# Reshaping a minibinder against a YokE-like PH domain

The starting design is a helical minibinder of 94 residues. It lays its first helix across the strands and loops of a YokE-like PH domain-containing protein from Acholeplasmataceae, with its third helix and tail alongside.

Target: MKIQTMIEELKNSGVFQLDNPVYIGILPNDGEIIAGYPQAILTFDETDFNIYTFKGIRHFSFDGNVYQFKFSEIKEIELGKYNFRNPYLKISFADQKYLAFGYYLRAKNYLPQKTNIEKFIAQLSSIATEVEEY

Starting binder: SALEDLEVMIEMVDEVVGMLEAYQKKKNSKKAQKVLIKAIKLYQEGLKIRYAYKSGLINEKELDKLVSKVEKKAKQIYASMEANGGFNPFSKDN

Co-folded model of the target and the binder:
């Protein structure tokens, strides 16, 4: 319901195409591609993925920021888990910059979360350099 | 609902705990340890509130008040992380 409100707020802000939505939490990164540690919605198609960031911890509001990336610009990915339980993706680009985020399994009650994250990972697989088991 | 809000915050705090535990394996920082302890306590508090509500020990109004307190504590944890550069477990040089 809270996550459904995030999607509706994006639509009300003029975001018409929200393909394959995934609820994510931004993790610390060097180079500050995305400032802070916001909660976000990731969307993607065959060529691009977009990240829409939100303010708040309990009541989210879209902060107006849209971060657009091309799959063709990815140099390396890392799939892993913190302490064998907290799944994350780390995506590296040129110039030693990277993006890292966790993806939440509980969002499955509000989004086709597992399906969409598996599609996203599959789309990355031709570029991937896996560093961690599992 | 307040329960849904709590479930999301439990997951967010669990992510923070995992990140700080990973950081501490490499860095063993006293500042990070203090935040980790607070995050673990808040995670445990969230689980207890959820159990109390699902067991009928507290009502929806009481749940909402407790979830607001969890929110305030979570904001403090995020502020502490920001003040200390995020305790980045992916950094090669700290």
């Amino acid at each position: 319901m809270k996550i459904q409100t995030m999607i509706e707020e994006l639509k009300n802000s003029g975001v018409f195409q929200l393909d394959n939505p995934v609820y994510i939490g931004i993790l610390p990164n060097d180079g500050e591609i995305i400032a802070g540690y916001p909660q976000a919605i990731l969307t993607f198609d065959e060529t691009d993925f977009n990240i829409y960031t939100f303010k708040g911890i309990r009541h989210f509001s879209f902060d107006g920021n849209v971060y657009q990336f091309k799959f063709s610009e990815i140099k390396e990915i890392e799939l892993g888990k913190y302490n064998f339980r907290n799944p994350y993706l780390k995506i590296s680009f040129a110039d030693q910059k990277y993006l890292a985020f966790g993806y939440y399994l509980r969002a499955k009650n509000y989004l086709p979360q597992k399906t969409n994250i598996e599609k996203f990972i599959a789309q990355l697989s031709s570029i991937a350099t896996e560093v961690e088991e599992y | 609902s307040a329960l849904e809000d709590l479930e999301v915050m439990i997951e967010m705090v669990d992510e923070v705990v995992g990140m700080l535990e990973a950081y501490q394996k490499k860095k063993n920082s006293k500042k990070a340890q203090k935040v980790l302890i607070k995050a673990i306590k808040l995670y445990q508090e969230g689980l207890k509130i959820r159990y109390a509500y699902k067991s009928g020990l507290i009502n929806e109004k009481e749940l909402d008040k407790l979830v607001s307190k969890v929110e305030k504590k979570a904001k403090q944890i995020y502020a502490s992380m920001e003040a200390n550069g995020g305790f980045n477990p992916f950094s090669k040089d700290n």

Helix 1 runs from the target's Tyr110, past Tyr104 and Arg106, to Tyr82 and Asn83. Helix 3 meets the target's Tyr37, Ile57 and Arg58, while the tail rests near its Tyr88 and Tyr98. Every structure and effect on binding here is a computed estimate, and none has been measured.

Each step makes one or two substitutions in the best design so far, which changes only when a step improves on it.

## 1. Position 7

How would binding shift if the binder took on Glu7→Asp? It would probably not shift. Glu7, on helix 1, only grazes the target's Arg106, and the shorter Asp has no lasting contact. There seems to be little to lose, and the starting design stays.

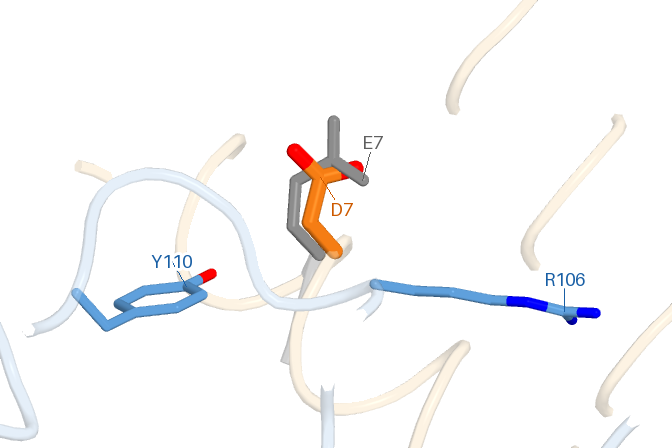
Glu7→Asp near the target's Arg106 and Tyr110, with the old side chain in gray, the new one in orange and target residues in blue. These views use one predicted model apiece and draw its polar contacts as dashes; the discussion ignores those that don't recur across predictions.

## 2. Positions 22 and 85

What does Ala22→Thr + Gly85→Trp do to affinity? Predicted affinity falls sharply, and the binder no longer has a reliable placement. Before the change, Ala22 on helix 1 rests against the target's Tyr82, and Gly85 in the tail brushes its Tyr37. Either larger side chain could crowd the interface, and losing glycine may also strain the loop, but the pair cannot be separated.

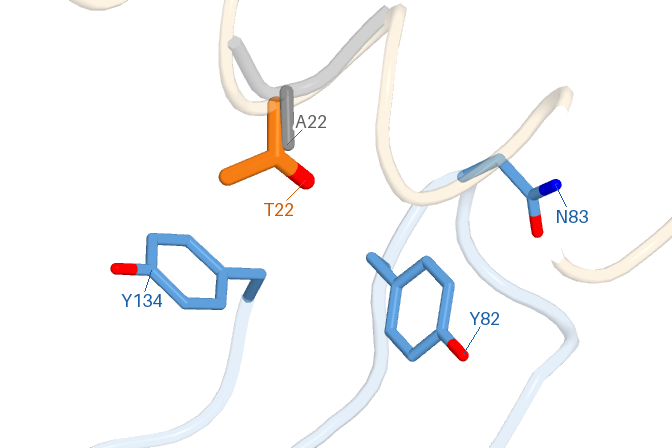
Ala22→Thr, shown with the target's Tyr82, Asn83 and Tyr134.

## 3. Positions 15 and 90

Does Glu15→Gln + Phe90→His compromise binding? No, it is a predicted improvement, and both substitutions carry forward. On helix 1, Gln15 keeps the old contact with the target's Leu27, adds packing against Asn86 and hydrogen-bonds to the backbone of Pro87. An amide can donate to a backbone carbonyl, which a charged carboxylate cannot.

In the tail, Phe90 lies in a broad patch including the target's Leu27, Tyr82, Tyr88 and Tyr98. His90 covers less, but stays against Tyr88 and Tyr98 and hydrogen-bonds to Tyr82. The binder's Asp5 also gains hydrogen bonds to the target's Tyr110. Either substitution, or both, could be responsible for the gain.

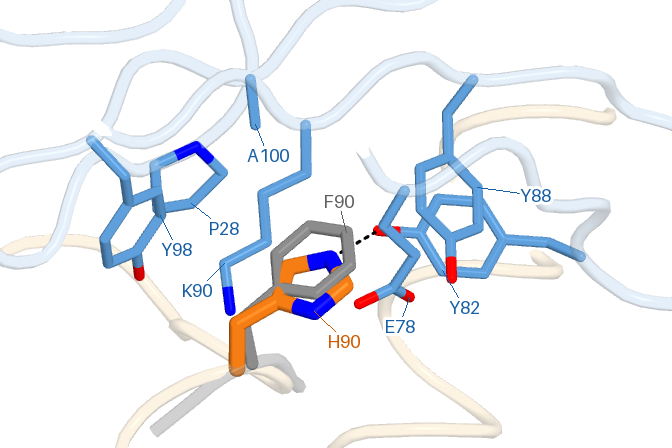
Phe90→His among the target's Tyr82, Tyr88, Lys90 and Tyr98.

## 4. Positions 5 and 71

How would binding respond to Asp5→Glu + Glu71→Phe? It would probably stay about level. Glu5 keeps the salt bridge to the target's Arg58 but drops the hydrogen bonds to Tyr110. On helix 3, Phe71 gives up a hydrogen bond to the target's His59 and lies against Ile57 as well as Arg58. New packing may offset the lost polar contacts. Neither substitution is kept.

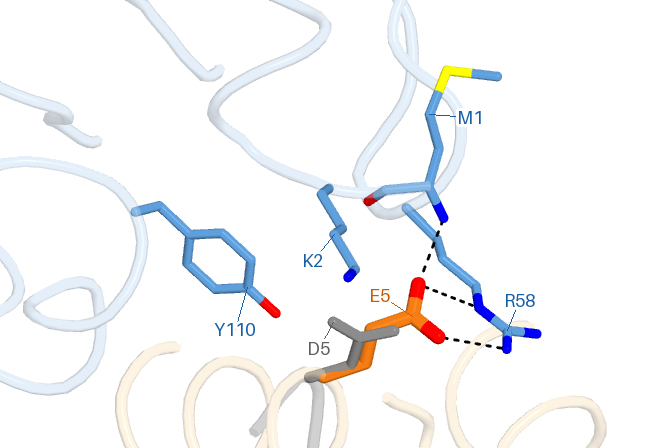
Asp5→Glu beside the target's Lys2, Arg58 and Tyr110.

## 5. Positions 7 and 18

What is the effect of Glu7→Arg + Gly18→Gln on affinity? Affinity is predicted to decrease. In the best design so far, Glu7 forms a salt bridge with the target's Arg106, whereas Arg7 brings a like charge and makes no stable contact. Further along helix 1, Gln18 reaches the target's Tyr82, Asn83 and Asn86, where glycine hardly touches anything. Meanwhile, the binder's Glu4 leaves the target's Asn109 and Tyr110. Charge repulsion is a plausible cause, though it is not tested alone.

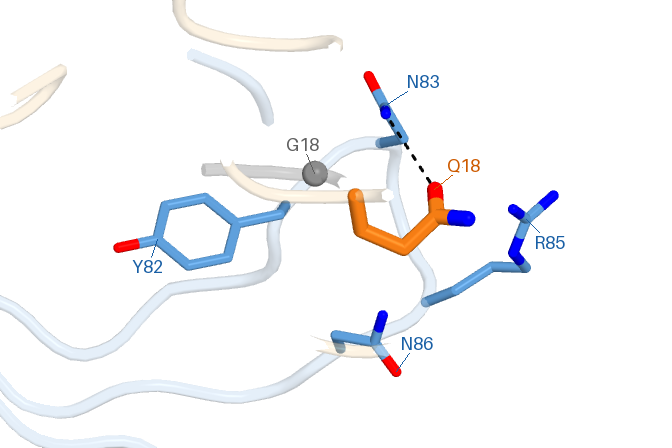
Gly18→Gln beside the target's Tyr82, Asn83, Arg85 and Asn86.

## 6. Positions 15 and 71

Does Gln15→Thr + Glu71→Asp compromise binding? No, it is expected to match the best design so far, which stays in place. Thr15 packs against the target's Tyr82 and Asn86 without the hydrogen bond to Pro87. Asp71 trades the bond to the target's His59 for one to the backbone of Arg58. Neither lost bond appears indispensable in this combination.

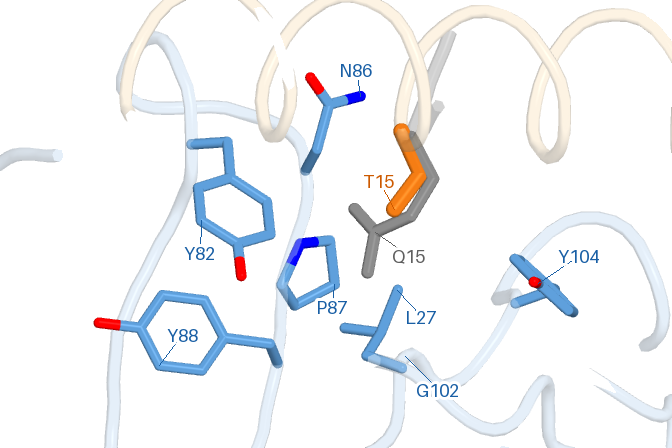
Gln15→Thr near the target's Leu27, Tyr82, Asn86 and Pro87.

## 7. Positions 11 and 88

How would binding shift with Glu11→Leu + Asn88→Pro? It would probably change little, so neither is adopted. Glu11, on helix 1, lies against the target's Tyr104 and Arg106 and hydrogen-bonds to the backbone of Leu105 and Arg106. Leucine preserves only the packing. In the tail, Pro88 likewise stays on the target's Pro28 but loses the hydrogen bond to Tyr98. A close fit may be enough at these sites.

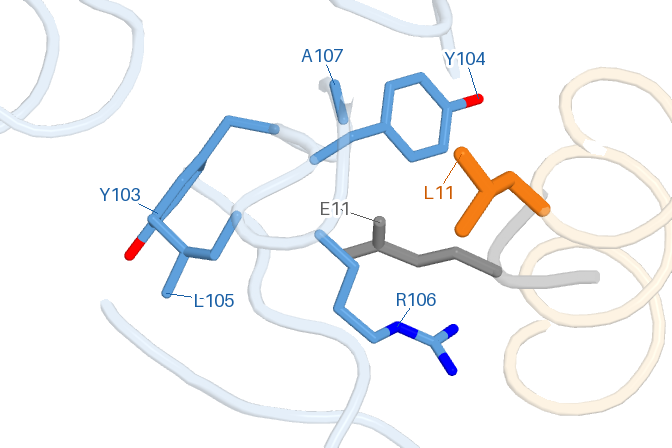
Glu11→Leu against the target's Tyr104, Leu105 and Arg106.

## 8. Positions 12 and 86

What does Met12→Trp + Gly86→Ile do to affinity? Modelled affinity decreases. Met12, on helix 1, touches the target's Gln39, Ile57 and Tyr104, but the larger Trp reaches only Ile57. In the tail, Ile86 makes a backbone hydrogen bond to the target's Tyr37, which Gly86 only skims. The binder's Asp5 also loses its bonds to the target's Tyr110. Tryptophan may be too bulky here, although replacing the loop glycine could contribute.

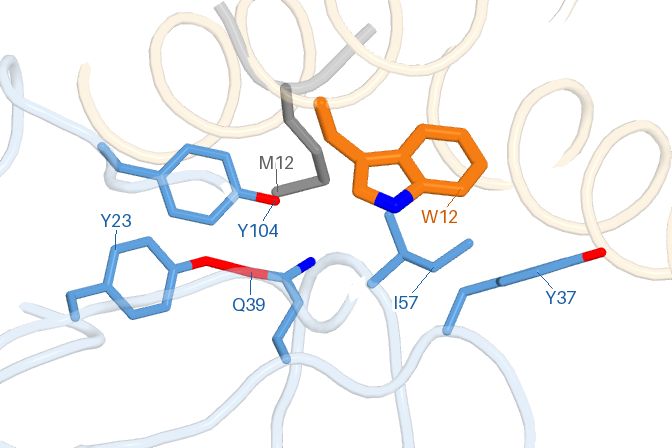
Met12→Trp near the target's Gln39, Ile57 and Tyr104.

## 9. Position 71

Does Glu71→Leu compromise binding? Yes, the prediction is weaker. Leucine keeps contact with the target's Arg58 and adds Ile57, but cannot hydrogen-bond to His59. Across the interface, the binder's Asp5 loses its bonds to the target's Tyr110. An acid plausibly suits the neighborhood of Arg58, yet Phe71 shows the same losses in step 4, alongside Glu5, without a penalty. These contacts do not fully explain the result.

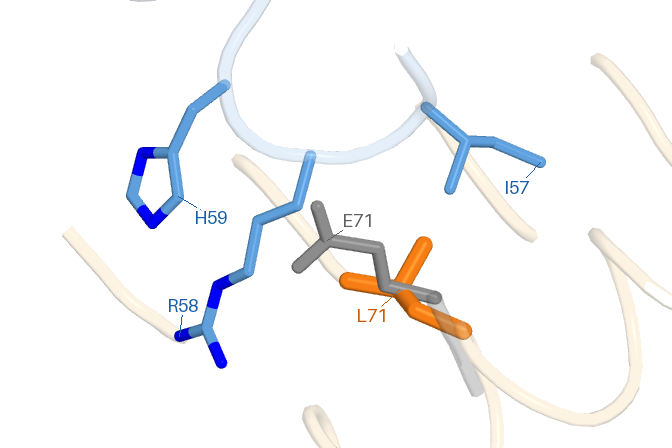
Glu71→Leu beside the target's Ile57, Arg58 and His59.

## 10. Positions 4 and 50

How would binding shift if the binder took on Glu4→Asp + Arg50→Tyr? It would probably strengthen, and this becomes the best design so far. Near the start of helix 1, Asp4 keeps the packing against the target's Asn109 and Tyr110 and adds a hydrogen bond to Asn109. On helix 2, Arg50 holds a positive charge close to the target's Arg106; Tyr50 removes that charge and makes no persistent contact. The new bond, reduced repulsion or both may outweigh the loss of the salt bridge from the binder's Glu7 to Arg106.

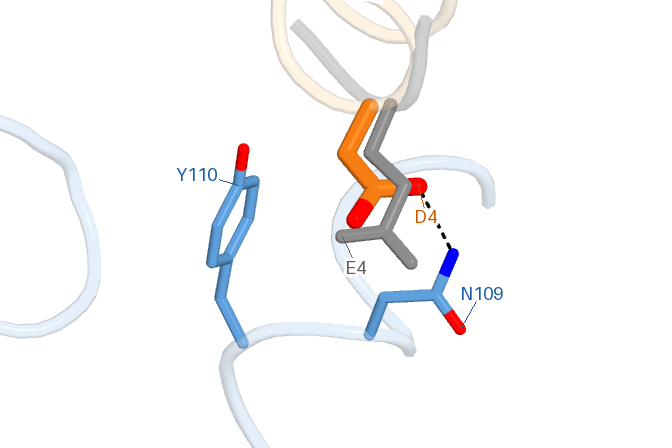
Glu4→Asp next to the target's Asn109 and Tyr110.

## 11. Positions 11 and 78

What is the effect of Glu11→Gln + Tyr78→Lys on affinity? The predicted drop is large. Gln11 retains the target's Tyr104 but loses both the backbone hydrogen bonds and the packing against Arg106, which leucine preserves in step 7. On helix 3, Lys78 still meets the target's Tyr37 and Ile57 and adds a bond to the Tyr37 backbone, but puts a charge where an aromatic ring sat. The binder's Asp4 also comes off the target's Asn109 and Tyr110. Either substitution could be at fault.

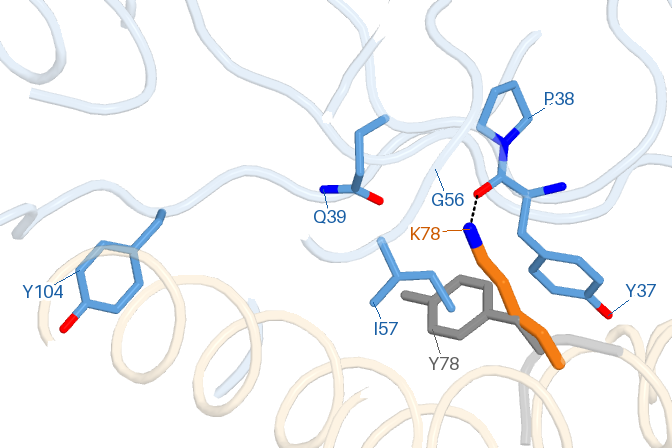
Tyr78→Lys near the target's Tyr37 and Ile57.

## 12. Position 12

Does Met12→Val compromise binding? No, it is a computed improvement and is carried forward. Valine gives up the target's Gln39 and Ile57 and stays against Tyr104, while the binder's Met19 gains contact with the target's Leu27. A compact side chain may let helix 1 settle more comfortably, which would also fit the result with tryptophan in step 8.

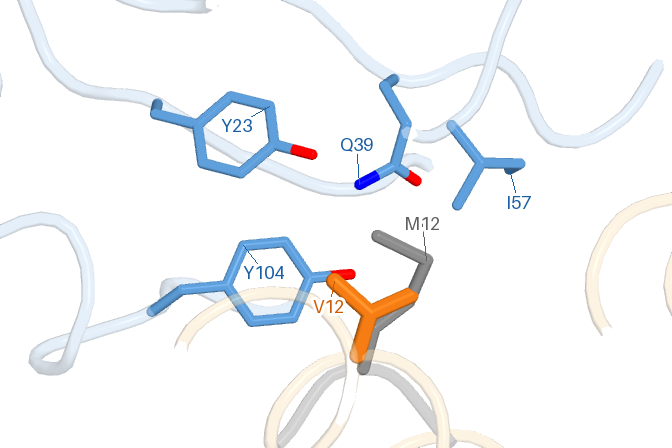
Met12→Val with the target's Tyr23, Gln39, Ile57 and Tyr104.

## 13. Position 25

How would binding respond to Lys25→Pro? It would likely weaken greatly. Neither residue holds a steady contact with the target, yet the binder's Asp4, at the opposite end of helix 1, loses the target's Asn109 and Tyr110. Proline lacks the backbone NH that helical hydrogen bonding uses, so it may distort the helix and change how it sits.

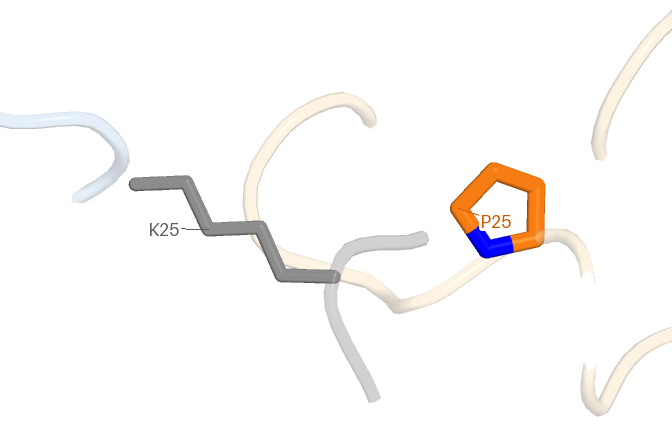
Lys25→Pro, with the old binder laid onto the new pose and no target residue close enough to draw.

## 14. Position 14

What does Asp14→Glu do to affinity? There is no discernible predicted effect, and Asp14 stays. Both acids form a salt bridge from helix 1 to the target's Arg85, though Glu14 only packs against Asn86 where Asp14 hydrogen-bonds. Charge seems to matter more here than length.

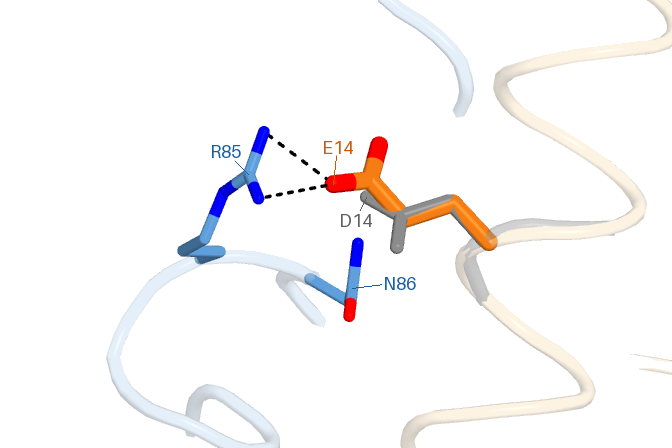
Asp14→Glu facing the target's Arg85 and Asn86.

## 15. Positions 8 and 19

Does Val8→Met + Met19→Pro compromise binding? Yes, severely, according to the prediction. Val8 nestles among the target's Ile3, Tyr23, Arg106, Ala107 and Tyr110. Met8 picks up Tyr104 but loses Ile3, Ala107 and Tyr110. Pro19 keeps the target's Pro28 and Tyr82, loses Leu27 and interrupts helix 1. The binder's Asp4 and Asp5 also lose contacts with the target's Tyr110. A poorer fit at position 8 and a bent helix are both plausible causes.

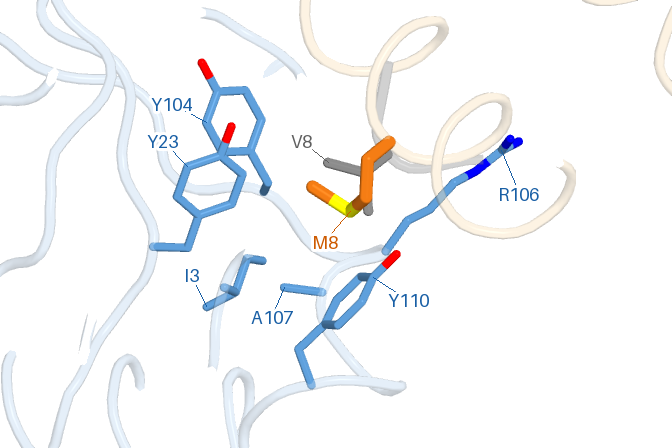
Val8→Met among the target's Ile3, Tyr23, Tyr104, Arg106, Ala107 and Tyr110.

## 16. Positions 21 and 43

How would binding shift with Glu21→Asp + Tyr43→Glu? It would probably hold steady, so neither is kept. On helix 1, Asp21 touches the target's Asn83 without the hydrogen bond that Glu21 makes. On helix 2, Tyr43 just reaches the target's Arg85, and Glu43 finds no regular partner. Both sites appear peripheral.

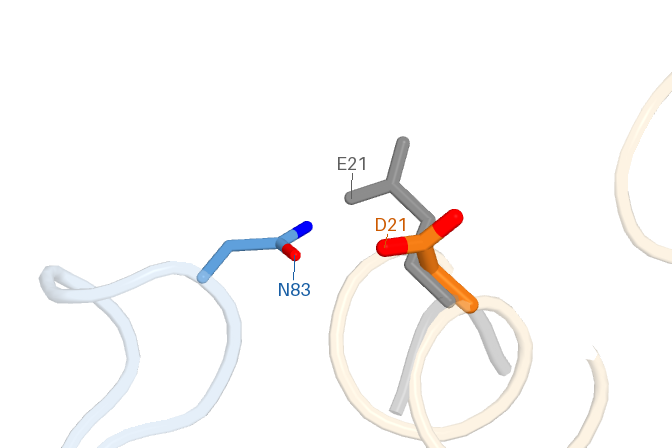
Glu21→Asp beside the target's Asn83.

## 17. Position 11

What is the effect of Glu11→Arg on affinity? Predicted affinity falls steeply. Arg11 keeps the target's Tyr104 and a bond to the Arg106 backbone, but loses the Leu105 bond and the packing against Arg106. The binder's Asp4 again leaves the target's Asn109 and Tyr110. Repulsion from Arg106 probably contributes. Packing may matter too, since the tolerated leucine variant stays against Arg106 while the glutamine and arginine variants do not.

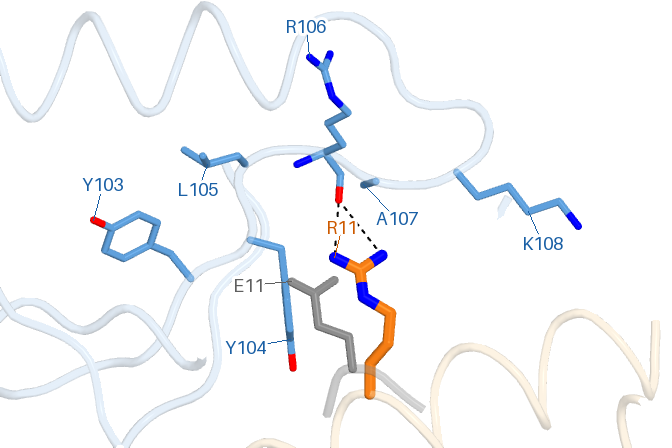
Glu11→Arg near the target's Tyr104, Leu105, Arg106 and Lys108.

## The resulting design

The best design overall comes from step 12 and carries Glu4→Asp + Met12→Val + Glu15→Gln + Arg50→Tyr + Phe90→His. It is predicted to bind far better than the start, with a confidently modelled interface.

Final binder: SALDDLEVMIEVVDQVVGMLEAYQKKKNSKKAQKVLIKAIKLYQEGLKIYYAYKSGLINEKELDKLVSKVEKKAKQIYASMEANGGFNPHSKDN

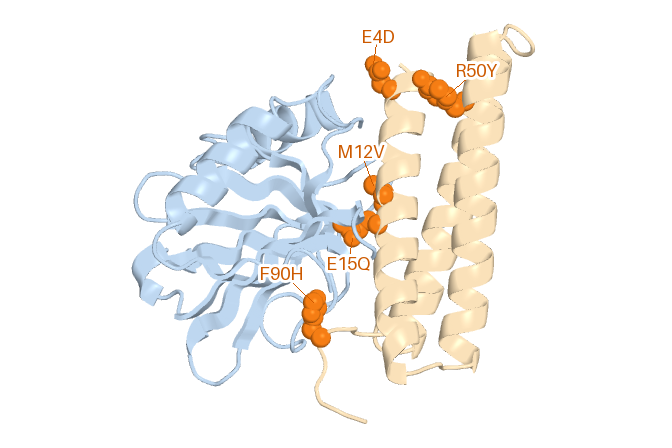
The final complex, with the target in pale blue, the binder in pale orange and side chains that differ from the start as orange spheres.

## What this target wants

The predictions favor an unbroken helix 1 with compact hydrophobic residues facing the target: Val8 by the target's Tyr23 and Tyr110, and Val12 against its Tyr104. Valine at 12 is the only gain traced to a single substitution. Further along, the binder's Met19 and Ala22 cover the target's Tyr82.

Around that core, they favor acids toward the target's arginines, with the binder's Asp5, Asp64 and Glu71 at Arg58, Glu11 at Arg106, and either acid at position 14 facing Arg85. Position 11 may also accept a neutral side chain that stays packed against Arg106. The binder's Asp4, Gln15 and His90 offer hydrogen bonds to the target's Asn109, Pro87 and Tyr82 respectively, though each arrives as half of a pair. The binder's Tyr78 supplies an aromatic face for the target's Tyr37 and Ile57.

The predictions argue against positive charge near the target's Arg106, proline in helix 1 and leucine at binder position 71. More tentatively, because the evidence comes from paired substitutions, they disfavor larger side chains at binder positions 8, 12 and 22, lysine at 78, and bulky replacements for the tail's Gly85 and Gly86.